Mutating a nanobody against a DUF2442 protein

The target is a DUF2442 domain-containing protein from Comamonadaceae.

Target sequence: MTAGQSTITAVTALADGVLQLTFADGETVRVDVKPIIGRHPTLRELADPAVFSRAAVGEWGGTVTWGADALELAADNLRARAAQ

Starting nanobody, with residues numbered sequentially along the chain: QVQLQESGGGLVQAGGSLRLSCAASGSISSIKDMGWYRQAPGKQRELVAHSTSAGRKYYADSVKGRFTISRDNAKNTVYLQMNSLKPEDTAVYYCNALVTIGVGRNKDYWGQGTQVTVSS

Predicted structure:
Amino acid sequence: MTAGQSTITAVTALADGVLQLTFADGETVRVDVKPIIGRHPTLRELADPAVFSRAAVGEWGGTVTWGADALELAADNLRARAAQ
Amino acid sequence: QVQLQESGGGLVQAGGSLRLSCAASGSISSIKDMGWYRQAPGKQRELVAHSTSAGRKYYADSVKGRFTISRDNAKNTVYLQMNSLKPEDTAVYYCNALVTIGVGRNKDYWGQGTQVTVSS
Repeated sequence: MTAGQSTITAVTALADGVLQLTFADGETVRVDVKPIIGRHPTLRELADPAVFSRAAVGEWGGTVTWGADALELAADNLRARAAQ
Repeated sequence: QVQLQESGGGLVQAGGSLRLSCAASGSISSIKDMGWYRQAPGKQRELVAHSTSAGRKYYADSVKGRFTISRDNAKNTVYLQMNSLKPEDTAVYYCNALVTIGVGRNKDYWGQGTQVTVSS
């Protein structure tokens, strides 16, 4: 595992709790994050489509961020989930 | 790398008790939300007990009054005290947690599971 393998260069919030992520190596994946949001009240604001739609590439491309305090998901964790 | 490791499962007679532990290892800042889930053969994985970062607790109706979830944040460990066990509690028990690294880098992890078997 290298730091560059899970670096994202783009994120798009799609309908129904899905993120589309583009990684620095060119791979694009879709990840349904509804189960993660559903299990964790810390993430409950992400269930609101208006909040979810603001998804952006976080610092160094290591996260997806929604701008509010502590509302980031690690790109490597999301990539691992998409490969399952 | 973060890992969640369950322990404390085993064979117990009906009416008995077990205490499950789930320890988070690796470089983490905190465990936020966490829960215990169980899966019996041929069934879907179901929520048993959940604890939010603020300490709010939720239990499945089938375990209310018998099971207690708790945590020790200093040890990055969460517990499930299981009393008055019944044969229908037989399942593999999994922990799941939202783990934070730094301020906001959240990761969702599952443990490998621990078997609980309650004999009649």

All structures and binding effects here are computed estimates that only experiments could confirm.

1. Q: The binder's Lys32, in the CDR1 loop, only grazes the target's Thr42. What happens on mutating Lys32 to Ala? A: Predicted binding is weaker, so the starting nanobody remains the working design. Alanine grazes Thr42 just as lysine does, and the contacts leave the loss unexplained.

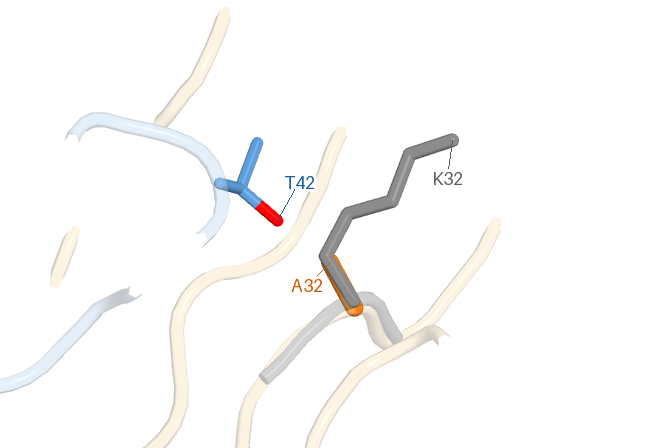
Lys32 to Ala beside target Thr42, with the old side chain gray, the new one orange and target residues blue. Throughout, dashed lines are the polar contacts of just the one model drawn; the text counts only contacts that most of the models share.

2. Q: The binder's His50, in CDR2, hydrogen-bonds to the backbone of target Arg39 and rests against Pro41. How does His50 to Gly fare together with Lys32 to Val? A: The mutant scores about level with the working design and is not kept. Val32 packs against target Thr42, while Gly50 makes no lasting contact. Binder Tyr58 gains contact with target Pro41, and binder Leu98 loses Thr42. These gains and losses may cancel.

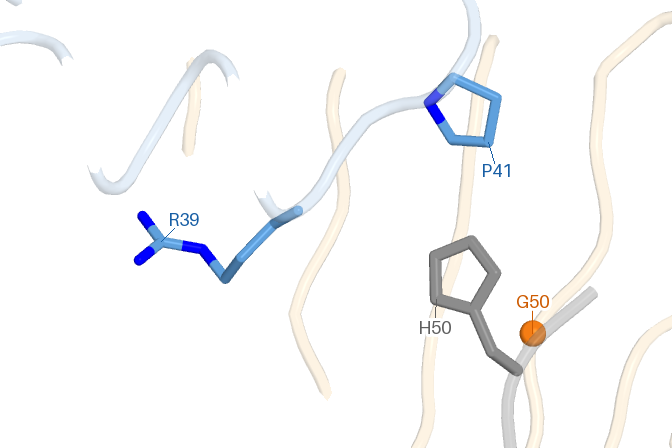
His50 to Gly, with target Arg39 and Pro41.

3. Q: The binder's Asp33, in CDR1, lies against target His40, Pro41 and Thr42, hydrogen-bonding to both the side chain and backbone of Thr42. Binder Gly104, in CDR3, just brushes target Glu72. What follows from Asp33 to Gln with Gly104 to Met? A: Predicted binding is far weaker, and no reliable bound structure emerges. Losing the aspartate's hydrogen bonds is a plausible cause, but this pair cannot separate the two mutations.

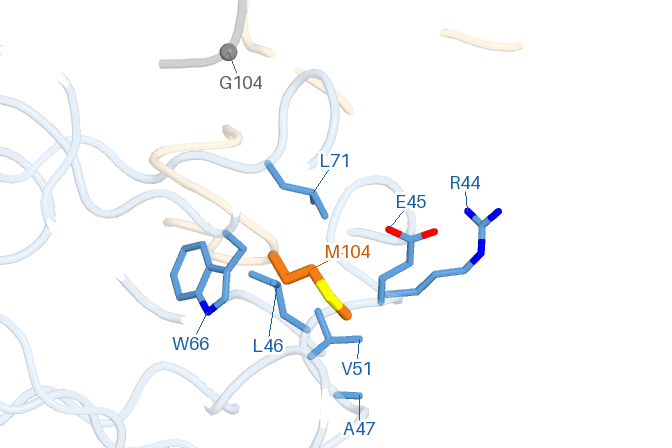
Gly104 to Met overlaid on the working design's pose, with target residues including Arg44, Trp66 and Leu71.

4. Q: What about Gly104 to Ile alone, at that glancing contact with target Glu72? A: This mutant is predicted to bind worse. Isoleucine packs against target Asp69 and Glu72, but a hydrocarbon side chain offers these acids no hydrogen bond and may shield them from water.

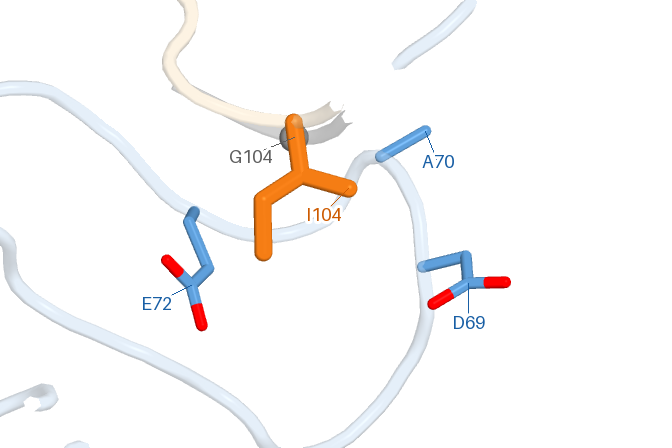
Gly104 to Ile, with target Asp69, Ala70 and Glu72.

5. Q: The binder's Leu98, in CDR3, nestles against target His40, Thr42 and Leu43. What does Leu98 to Arg do? A: The calculation strongly disfavors it and cannot place the binder with confidence. A long, charged side chain probably suits this partly nonpolar patch poorly.

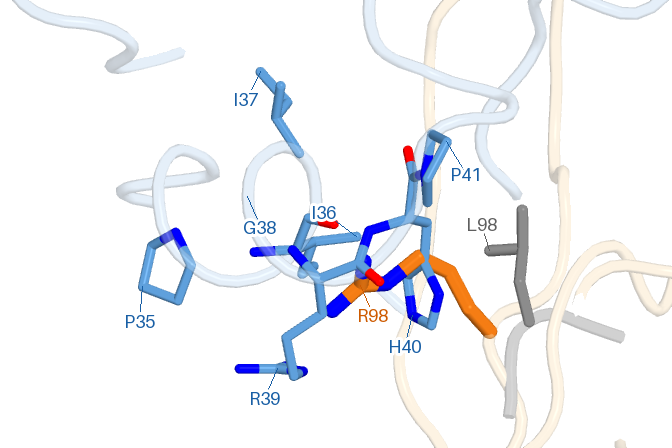
Leu98 to Arg overlaid on the working design's pose, with the target stretch from Pro35 to Pro41.

6. Q: The binder's Asn96, in CDR3, hydrogen-bonds to target Arg39 and His40. How does Asn96 to Tyr compare? A: It scores far below the working design, without a dependable binding geometry. The aromatic ring is likely too large to reproduce the small amide's hydrogen bonds.

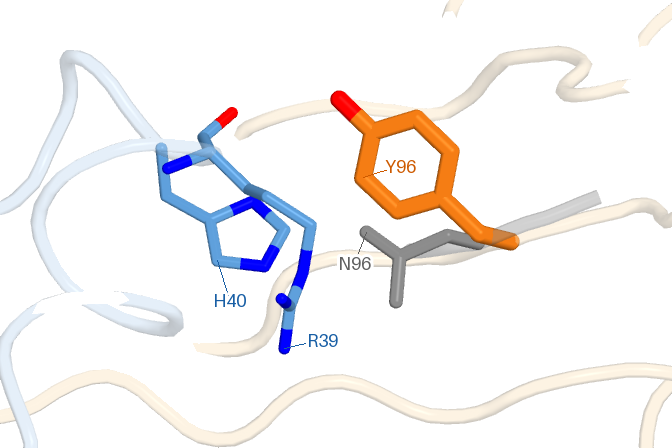
Asn96 to Tyr overlaid on the working design's pose, with target Arg39 and His40.

7. Q: Binder Asp33 and His50 both hold the target loop running from Arg39 to Thr42. What is the effect of Asp33 to Thr with His50 to Asn? A: The predicted effect is strongly negative, and how the mutant would dock is uncertain. Both replacements are polar, yet either could misplace the hydrogen bonds to this loop.

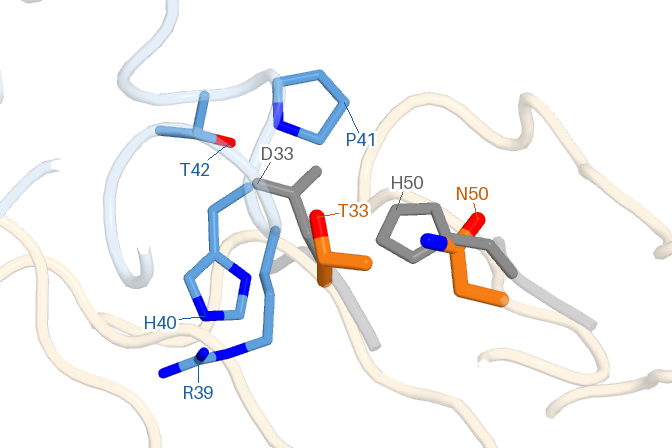
Asp33 to Thr and His50 to Asn overlaid on the working design's pose, with target Arg39 through Thr42.

8. Q: Asp33 to Asn keeps the shape of the side chain that bonds to target Thr42 and removes its charge. How does it fare alone? A: Predicted binding is much weaker, with no trustworthy complex to inspect. The site seems to need the carboxylate itself, whose oxygens both accept hydrogen bonds.

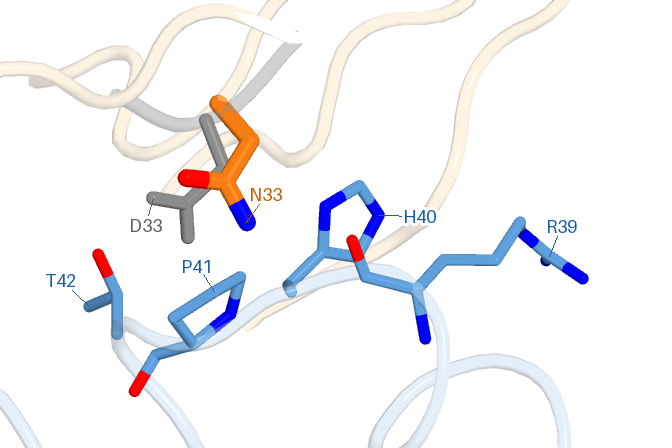
Asp33 to Asn overlaid on the working design's pose, with target Arg39 through Thr42.

9. Q: The binder's Asp108, in CDR3, forms salt bridges with target Arg39 and Arg81, hydrogen-bonds to His40, makes a backbone hydrogen bond with Asn77 and touches Ile36. What comes of Asp108 to Trp? A: The mutant is predicted to bind far worse and has no well-defined placement. Tryptophan cannot balance the arginines' charge, and its bulk probably crowds the site too.

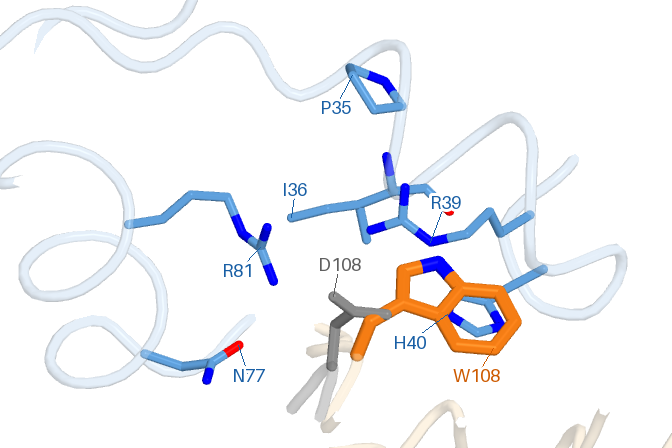
Asp108 to Trp overlaid on the working design's pose, with target Ile36, Arg39, His40, Asn77 and Arg81.

10. Q: The binder's Thr52, in CDR2, leans on target Pro41. What does Thr52 to Asp change? A: Predicted binding is stronger, and this mutant becomes the working design. Asp52 still leans on Pro41, while binder Arg56 now lies near target Arg44, a pairing of like charges. The added negative charge may suit this arginine-rich neighborhood, though no new contact clearly explains the gain.

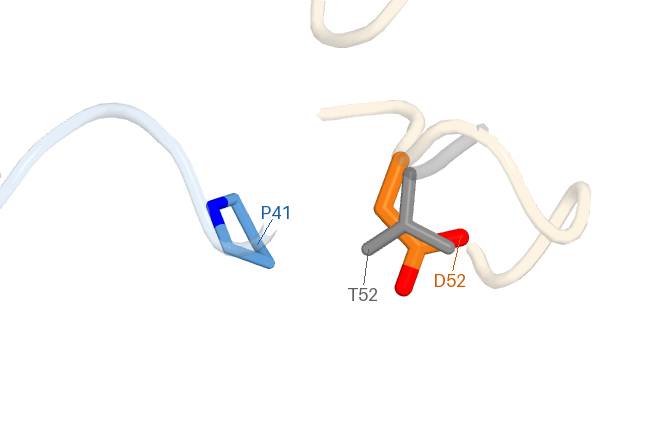
Thr52 to Asp, with target Pro41.

11. Q: With Asp52 in place, binder Asp33 still touches target His40 and Pro41 and bonds to Thr42. What happens with Asp33 to Thr alone? A: It scores far below the working design, and the model finds no convincing way to dock it. Threonine's uncharged hydroxyl apparently cannot stand in for the carboxylate.

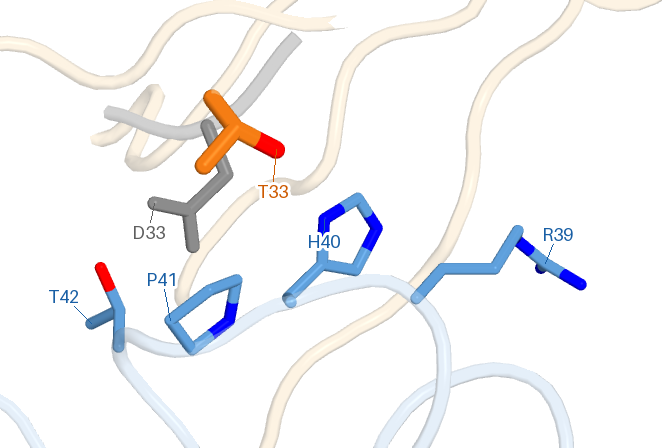
Asp33 to Thr overlaid on the working design's pose, with target Arg39 through Thr42.

12. Q: The binder's Lys107, in CDR3, lies along target Ala74 and Asn77 and forms a salt bridge with Asp76. How does Lys107 to Arg perform? A: The predicted effect is negative. Arginine keeps the same packing and salt bridge, so the contacts offer no explanation.

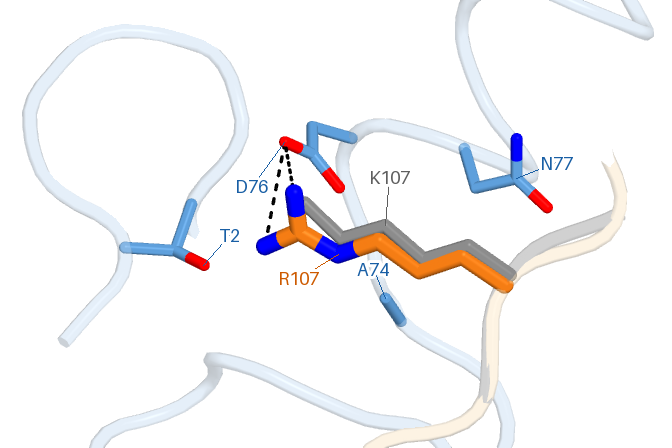
Lys107 to Arg, with target Ala74, Asp76 and Asn77.

13. Q: Binder Gly104 still hardly reaches target Glu72. What is the result of Gly104 to Ser? A: The calculation favors it, and Ser104 joins Asp52 in the working design. Serine packs against Glu72 and hydrogen-bonds to it. Unlike isoleucine, it gives the acid a polar partner with little added bulk, which probably accounts for the difference.

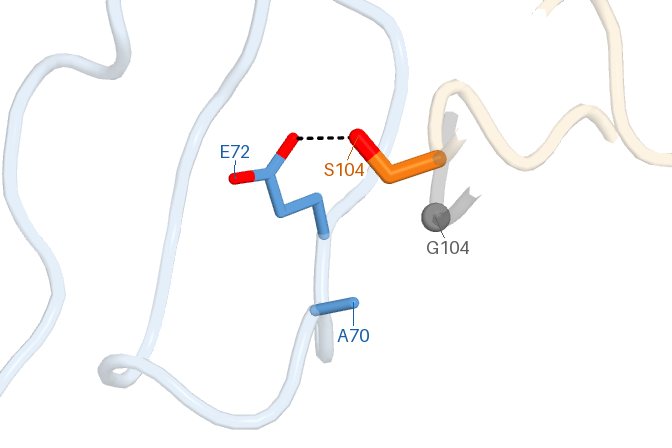
Gly104 to Ser, with target Ala70 and Glu72.

14. Q: Binder Lys32 skims target Thr42, and binder Leu98 sits against His40, Thr42 and Leu43. What do Lys32 to Arg and Leu98 to Phe do together? A: Predicted binding is much weaker. Arg32 packs on target Ala70, and Phe98 keeps leucine's partners while also reaching Leu73. The ring may strain a snug fit, but the contacts do not show why the pair suffers or which mutation is responsible.

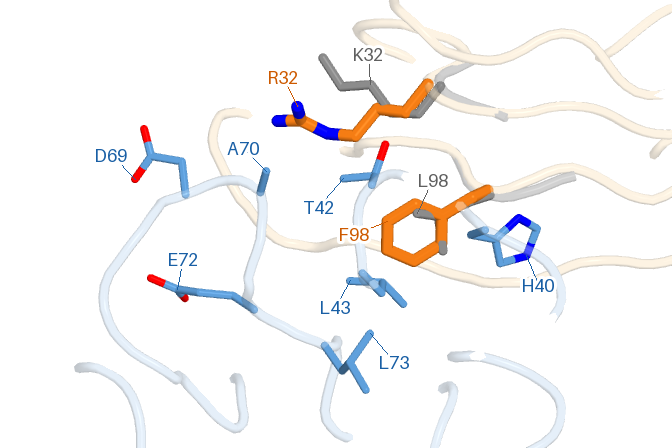
Leu98 to Phe and Lys32 to Arg, with target residues including His40, Thr42, Leu43, Ala70 and Leu73.

15. Q: Binder Ser53, in CDR2, lightly touches target Thr42, while binder Lys107 pairs with Asp76 and lies along Ala74 and Asn77. What about Ser53 to Arg with Lys107 to Tyr? A: This mutant is predicted to bind better, and both mutations enter the working design. Tyr107 covers target Ala74, Asp76 and Asn77, replacing the salt bridge with a hydrogen bond to Asp76. Arg53 only skims Thr42 and Ala70, and binder Asn106 picks up a hydrogen bond to the Ala70 backbone. Tyrosine's broad ring and hydroxyl may suit this surface, although neither mutation is tested alone.

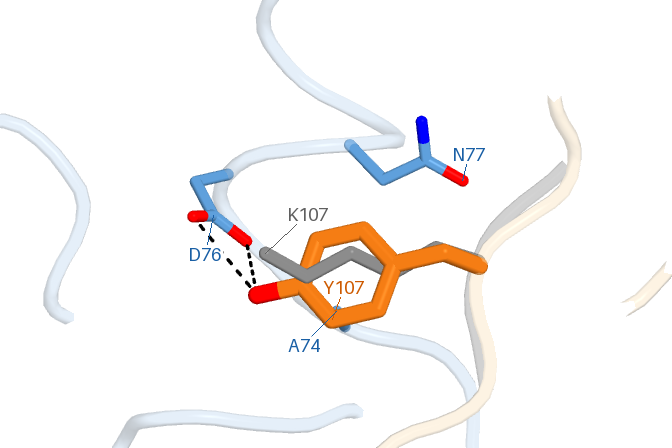
Lys107 to Tyr, with target Ala74, Asp76 and Asn77.

16. Q: Binder Asp108 still bridges target Arg39 and Arg81 and bonds to His40. How does Asp108 to Asn compare? A: The predicted effect is strongly negative, leaving no credible bound arrangement. Since asparagine is nearly the same size, the lost negative charge is the likely cause, as it may also be for tryptophan.

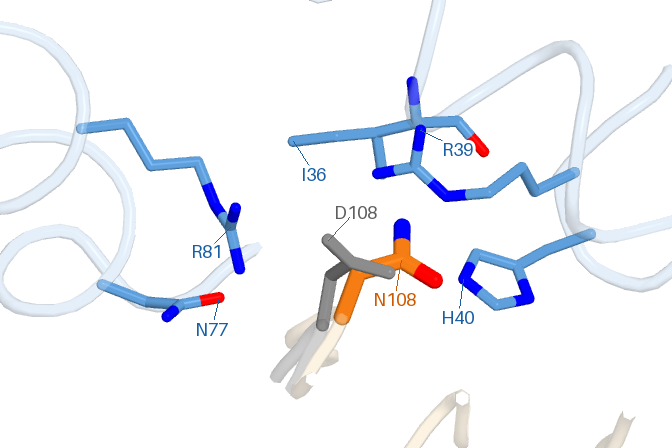
Asp108 to Asn overlaid on the working design's pose, with target Ile36, Arg39, His40, Asn77 and Arg81.

17. Q: Binder Asp33 bonds to target Thr42, and binder Asn96 to His40. What follows from Asp33 to Ala with Asn96 to Thr? A: The pair is heavily disfavored by the calculation. Ala33 merely grazes Thr42 and Thr96 packs on target Arg39, with neither keeping the old hydrogen bonds. Binder His50 loses its bond to the Arg39 backbone, and binder Asp52 and Leu98 slip off Pro41 and Thr42, respectively. New packing by binder Leu47, Arg105 and Asp108 apparently cannot make up for the loosened hold on this loop.

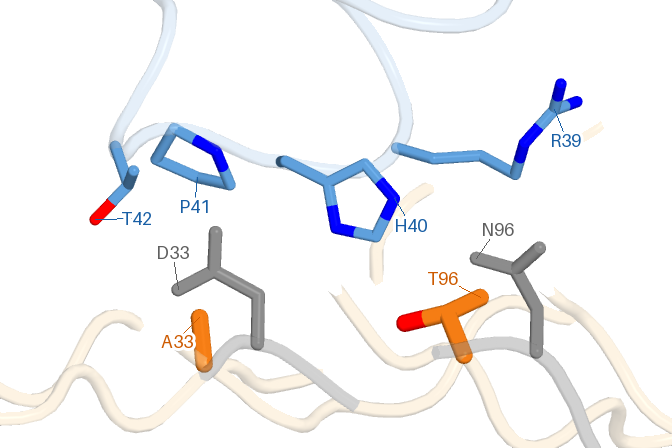
Asp33 to Ala and Asn96 to Thr, with target Arg39 through Thr42.

18. Q: Binder Asp33 and Ser104 hydrogen-bond to target Thr42 and Glu72, respectively. What happens with Asp33 to Asn and Ser104 to Ile? A: The mutant scores far below the working design. Asn33 retains the aspartate's contacts, whereas Ile104 touches Glu72 without bonding. Binder Arg105 loses a salt bridge to target Asp76, binder Asn106 loses its bond to the Ala70 backbone, and binder Arg56 moves away from target Arg44. Each replacement is disfavored alone in an earlier design, so both may contribute.

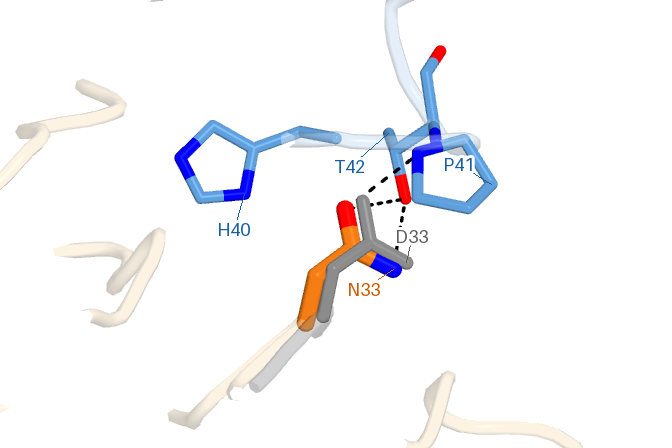
Asp33 to Asn, with target His40, Pro41 and Thr42.

The best design overall is mutant 15, which carries Thr52 to Asp, Ser53 to Arg, Gly104 to Ser and Lys107 to Tyr. Its predicted binding is far stronger than the starting nanobody's, and its interface is modelled with confidence.

Final sequence: QVQLQESGGGLVQAGGSLRLSCAASGSISSIKDMGWYRQAPGKQRELVAHSDRAGRKYYADSVKGRFTISRDNAKNTVYLQMNSLKPEDTAVYYCNALVTIGVSRNYDYWGQGTQVTVSS

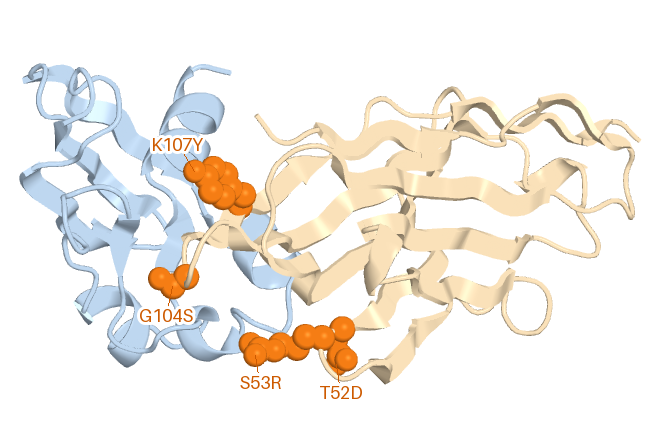
The final complex, with the target pale blue, the binder pale orange and side chains that differ from the start as orange spheres.

Against this target, the predictions favor two acidic anchors on the binder: Asp33 at target Thr42, and Asp108 between target Arg39 and Arg81. Around the target's Arg39 to Leu43 stretch, they favor a small polar Asn96, a medium-sized nonpolar Leu98 and an acidic Asp52. Binder Tyr37, His50 and Trp110 also meet this stretch, though His50 can give way to glycine with little net change when Val32 accompanies it.

Along the target's Ala70 to Asn77 segment, the predictions favor a small hydrogen-bond donor at binder position 104 and tyrosine at 107, the latter tested only alongside Arg53. Between them, binder Arg105 pairs with target Asp76 and binder Asn106 bonds to the target backbone. The calculations argue against neutralizing either anchor, even with asparagine, and against tyrosine at 96, arginine at 98 or 107, isoleucine at 104 and alanine at 32.